Student: The target is the 4Fe4S-binding SPASM domain-containing protein from an Armatimonadota bacterium.

Target sequence: MDSQCEPFKCCTLCGSRWSGLERFVLDTELKVEGYQANFVDPDYGLFLVTHDIDGCGTTLAVWANDFRHLYTGPVYAERHTGQEHCTGRCLERNLVEACDAPCDMAWVRHVLQWLRRHELPPHLAAAAS

Starting minibinder: NPVYFTIKELREVAKNPKSSEIMKKTGLSYEEVKEIVKNSKDPDFIARLWRVLEKRAKRLVLQ

Tutor: All structures and binding outcomes here are computer predictions, based on a model's assessment of the interface rather than on measurement.

Student: How does the first trial, D42F/D44M in the binder, compare with the start?

Tutor: It ranks far lower, so the start remains the reference. Binder D44 forms a salt bridge with target K9, rests against target T12 and hydrogen-bonds to the backbone of target A61, while binder D42 only grazes target W63. The variant cannot be placed reliably. Losing D44's charge is a plausible cause, but the two replacements are not separated.

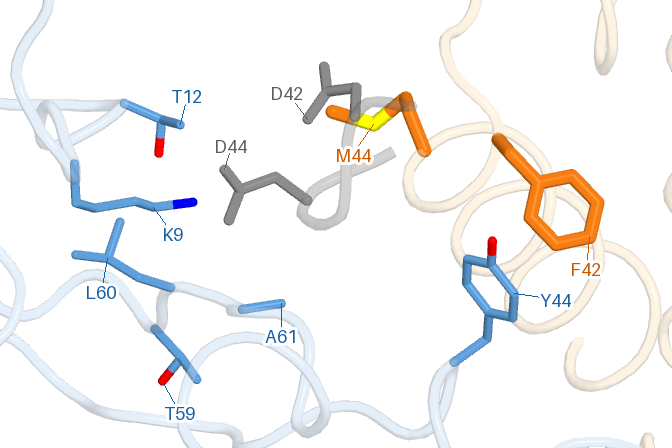
D42F/D44M overlaid on the earlier pose near target K9, T12 and A61, with old side chains gray, new ones orange and target residues blue. Throughout, dashed lines are the polar contacts of just the one model drawn; the text counts only contacts that most of the models share.

Student: What about S40N/V52I?

Tutor: It comes out ahead in the prediction and becomes the reference. Binder residue 40, in a loop, brushes target W63 before and after, and residue 52, in helix 4, has no lasting target contact either way. The contacts do not explain the gain.

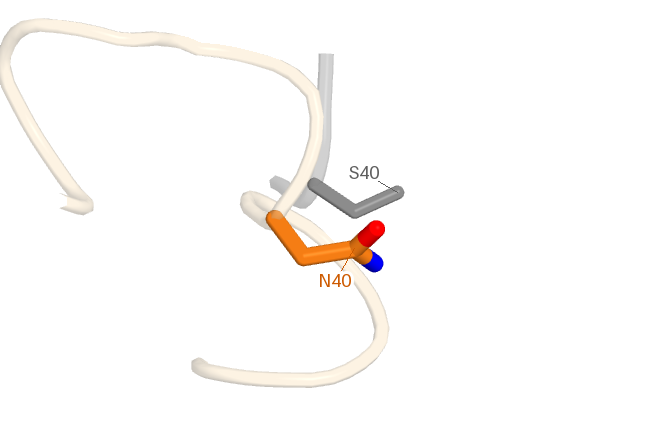
S40N, with no target residue near enough to draw.

Student: And D44L/I46V?

Tutor: That pair is predicted to be strongly deleterious and is dropped. Leucine cannot reproduce binder D44's salt bridge to target K9, and valine shortens a helix 4 side chain that lies against target W63. Either could matter, and there is no dependable pose to inspect.

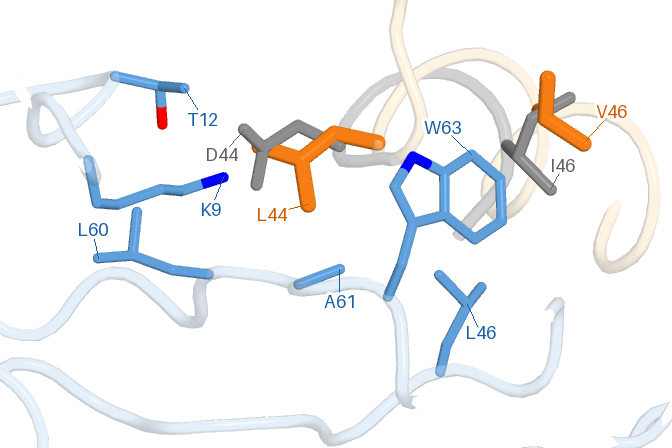
D44L/I46V overlaid on the earlier pose, near target K9, T12, L46 and W63.

Student: What does S19N/L62F do?

Tutor: It is predicted to be neutral, so the reference stays. Binder loop residue 19 makes no stable target contact in either form. At binder position 62, phenylalanine lies against target Y44 and W63 just as leucine does, so the larger ring finds no new partner.

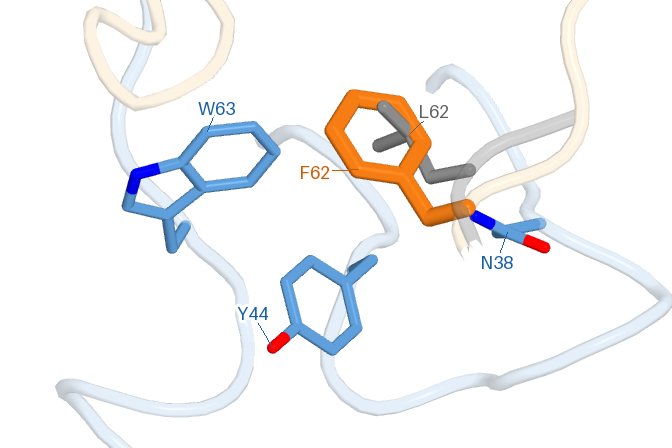
L62F beside target N38, Y44 and W63.

Student: How does D42L/A47V fare?

Tutor: It falls far behind the reference, with no reliable pose. Binder A47 in helix 4 lightly touches target L46, L48 and A61, so a branched valine may crowd that spot. Binder D42 hardly meets the target, but it might stabilize the start of helix 4, as aspartates often do.

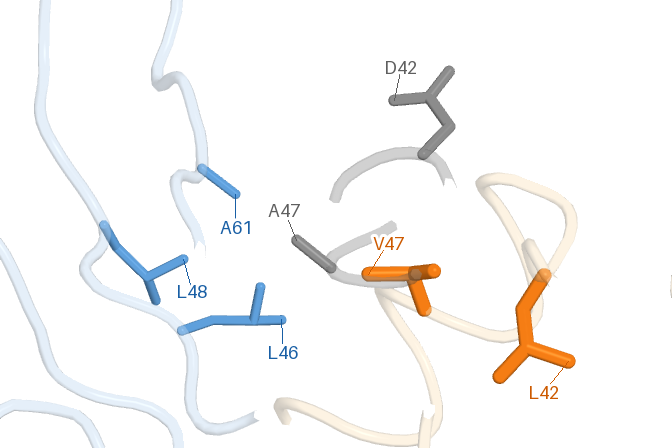
D42L/A47V overlaid on the earlier pose, near target L46, L48 and A61.

Student: Next is D42E/D44N/E54L/Q63E.

Tutor: This is expected to be a much weaker binder and is not kept. It removes the charges behind the salt bridges from binder D44 to target K9 and from binder E54 to target R93. It also puts a charge at binder position 63, which lies against hydrophobic target V40. No trustworthy pose emerges, and no single replacement can be blamed.

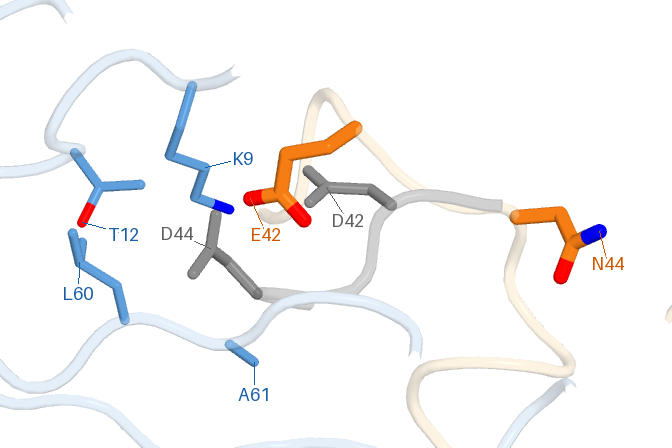
D42E and D44N overlaid on the earlier pose, near target K9, T12, L60 and A61.

Student: What happens with D42S/I46L?

Tutor: It ranks far lower, leaving the reference in place. Binder residue 42 still skims target W63, and residue 46 still rests on it, but binder D44 loses its packing against target T12. The start of helix 4 may be sensitive to small changes in shape, though the contacts explain little of so large a drop.

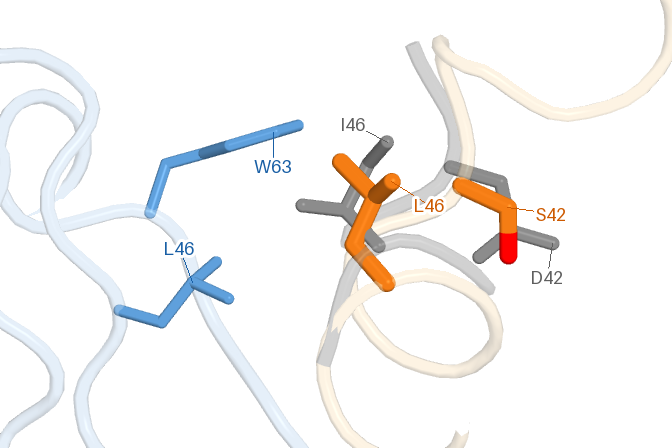
D42S/I46L with target L46 and W63.

Student: And M23L/N40M/K58L/L62F?

Tutor: This set ranks higher and is the new reference. The binder shifts its pose. Its residue 62 leaves target Y44 and W63 for target Q36, N38 and L46, and forms a backbone-to-backbone hydrogen bond with target F39. Binder L58 now grazes target R93, while binder L23 and M40 have no persistent target contact.

Elsewhere, binder Y4 gains a hydrogen bond to target E92, and binder P43 and A47 reach target L46 and L60, respectively. In exchange, binder P43 leaves target V62, binder I46 leaves target W63, and binder D44 loses its hydrogen bond to target A61. Since L62F is neutral alongside S19N, its new placement probably depends on the accompanying replacements.

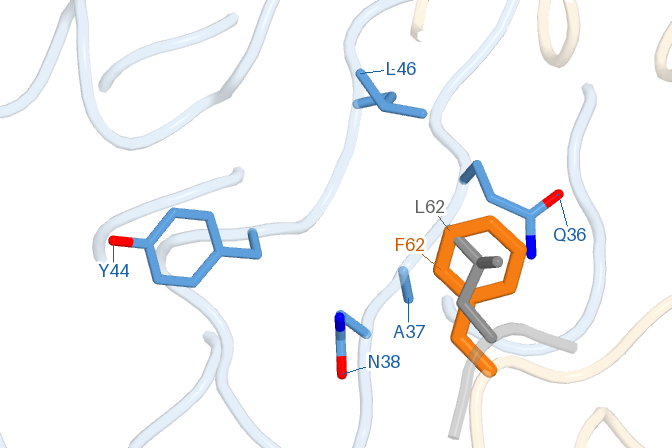
L62F, with the old binder overlaid on the new pose, near target Q36, N38, Y44 and L46.

Student: What comes of I7L/S19N?

Tutor: The pair is predicted to be beneficial, and both replacements carry forward. Neither binder position, 7 in helix 1 or 19 in a loop, holds a target contact before or after, and binder P43 loses its packing on target L46. Nothing in those contacts accounts for the improvement.

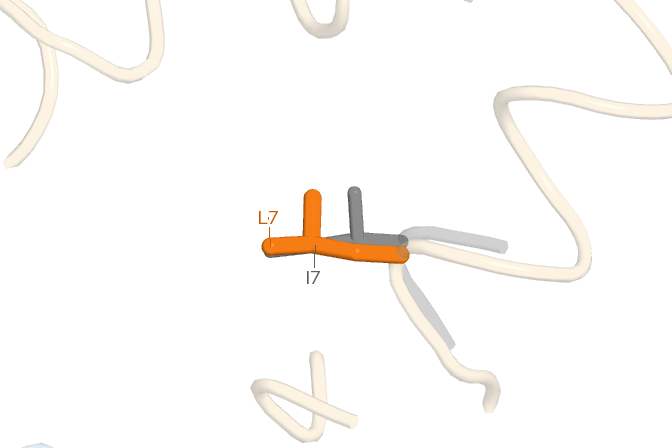
I7L, with no target residue within drawing distance.

Student: How about F62L/Q63R?

Tutor: It comes out far behind in the prediction and is discarded. Binder residue 62 returns to target W63, giving up its newer packing and the backbone bond with target F39, while binder residue 63 moves from target F39 to V40. As the pose shifts, binder Y4 loses target E92 and binder A47 loses target L60 and A61. Binder D44 regains its bond to target A61, suggesting a slide toward the earlier arrangement.

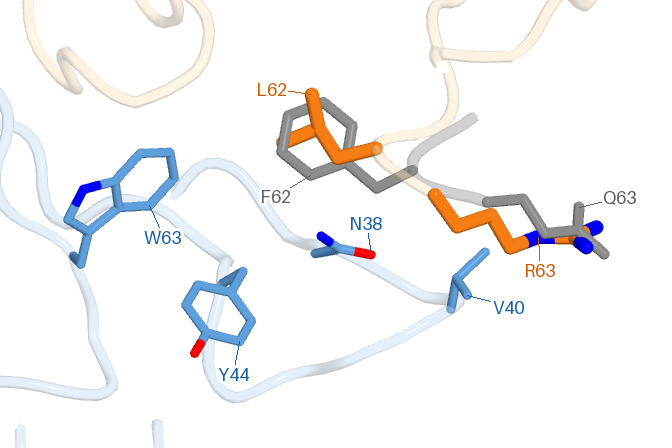
F62L/Q63R, with the old binder overlaid on the new pose, near target N38, V40, Y44 and W63.

Student: What is the result of A47R/L53Y/R59N/Q63I?

Tutor: A much weaker binder is expected, so the reference holds. Binder A47 sits against target L60 and A61, where a long, charged arginine may not fit. But binder L53 and R59 also border target R93, and binder Q63 rests on target F39. Without a credible pose, the cause stays open.

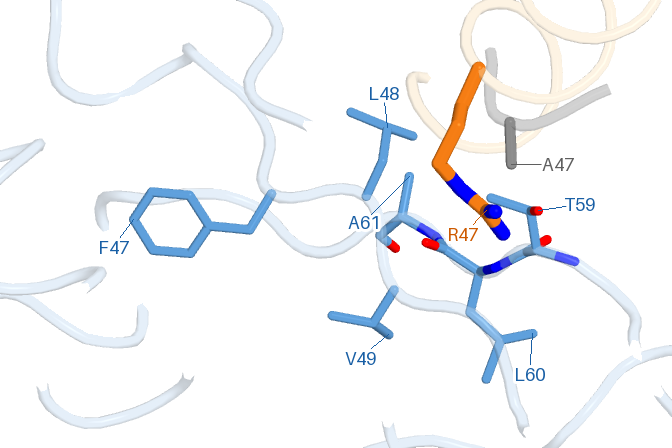
A47R overlaid on the earlier pose, near target L48, T59, L60 and A61.

Student: And Y4F/I46V/R59K/Q63H?

Tutor: This trial ranks far below the reference. Binder F4 lacks tyrosine's hydroxyl and loses the bond to target E92. Binder K59 loses arginine's packing on target R93; arginines can stack despite their like charges, which lysine may not mimic. The pose shifts, taking binder A47 off target L60 and A61 and binder W50 off target L48. Binder V46 adds contact with target W63 and binder H63 hydrogen-bonds to target D41, apparently without compensating.

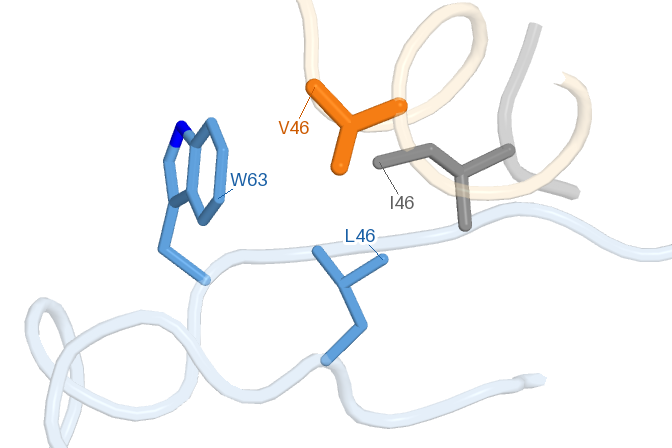
I46V beside target L46 and W63.

Student: What does R59E/V61F give?

Tutor: It is predicted to be strongly deleterious and is set aside. Glutamate might seem a natural partner for target R93, yet binder E59 makes no lasting contact at all. Binder residue 61, also in strand 2, trades target F39 and L91 for V40. The pose moves, and binder Y4 and A47 again lose their partners. Packing along this strand may matter more than simple charge matching.

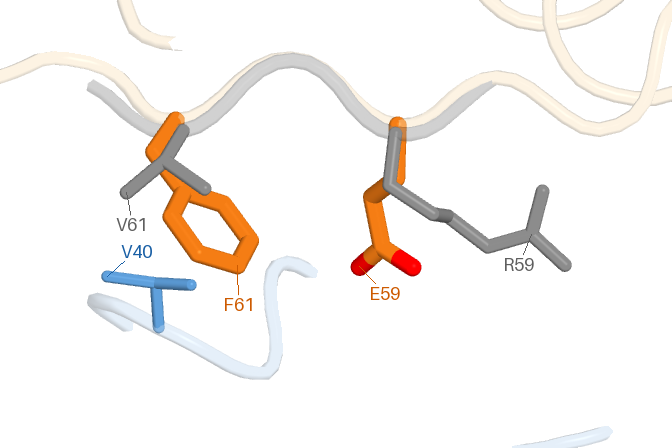
R59E/V61F, with the old binder overlaid on the new pose, near target V40.

Student: How does Y4F/P43L compare?

Tutor: It lands far behind, and the reference is unchanged. Binder L43 keeps proline's contacts with target A61 and W63, and binder R51 gains a hydrogen bond to target T50, but binder F4 loses the bond to target E92. The missing hydroxyl may be costly, as may the loss of a rigid proline at the start of helix 4.

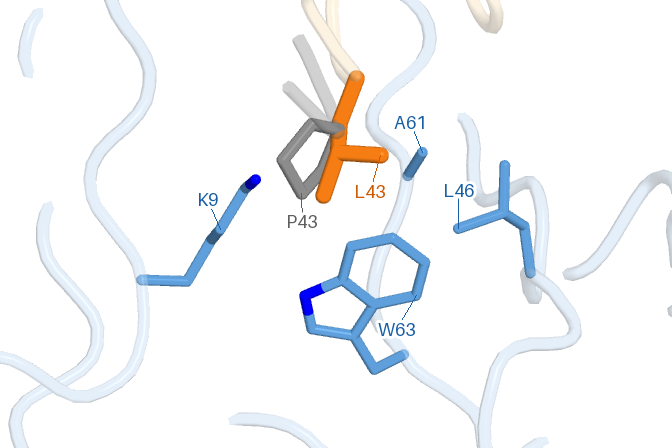
P43L with target K9, L46, A61 and W63.

Student: And Y4R/F62L?

Tutor: This variant is expected to bind far more weakly and is not retained. It alters both binder Y4, the partner of target E92, and binder F62, which lies against target Q36, N38 and L46. Its pose is too uncertain to describe. Both trials containing F62L do poorly, though neither isolates it.

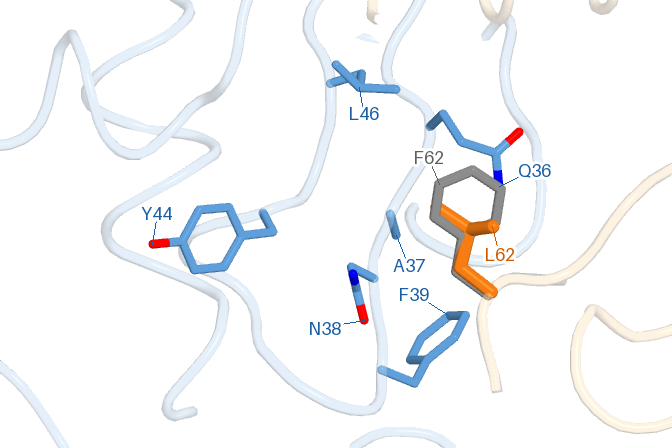
F62L near target Q36, N38, F39 and L46.

Student: What about K41D/F62I?

Tutor: It ranks higher and becomes the reference. Binder I62 no longer reaches target L46 but keeps target Q36 and N38 and the backbone bond with target F39, so an aromatic ring is not required. Isoleucine favors extended backbones, which might suit that bond. Binder residue 41 only brushes target W63 with either charge. Elsewhere, binder I46 regains target W63 and binder R51 gains a hydrogen bond to target T50. Neither replacement can take the credit alone.

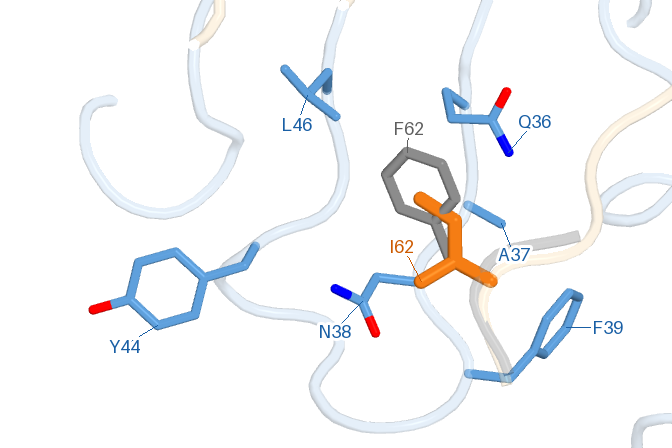
F62I near target Q36, N38, F39 and L46.

Student: Which design is best overall?

Tutor: That last one, which ranks far above the start and has a confidently predicted interface. It carries I7L/S19N/M23L/S40M/K41D/V52I/K58L/L62I.

Final sequence: NPVYFTLKELREVAKNPKNSEILKKTGLSYEEVKEIVKNMDDPDFIARLWRILEKRALRLVIQ

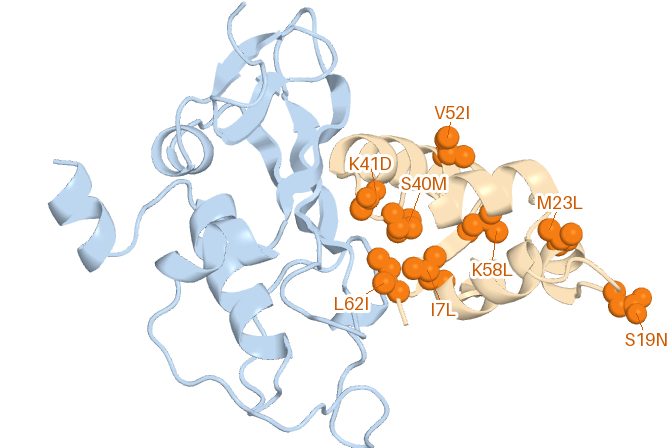
The final complex, with the target pale blue, the binder pale orange and side chains that differ from the start as orange spheres.

Student: So what does this target want from a binder?

Tutor: The predictions favor a helix 4 that combines close packing with matched charges. Binder P43, I46 and a small A47 cover target L46, L60, A61 and W63, while the large ring of binder W50 lies against target E33, G34, L48 and R93. The binder's acidic D44 and E54 pair with target K9 and R93, and its basic R51 pairs with target E33.

They also favor a second grip along strand 2 and the following loop. Binder R59 packs against target R93, binder L60 makes a backbone hydrogen bond with target Q36, and a compact binder V61 meets target F39 and L91. At binder position 62, isoleucine or phenylalanine can support the backbone bond to target F39. On strand 1, binder Y4 offers a hydroxyl to target E92.

The predictions disfavor variants that neutralize binder D44, enlarge A47 or V61, restore leucine at 62, or replace Y4, D42, P43, I46, E54, R59 or Q63. Each of those changes comes with others, so these are cautions about combinations rather than established effects of single residues.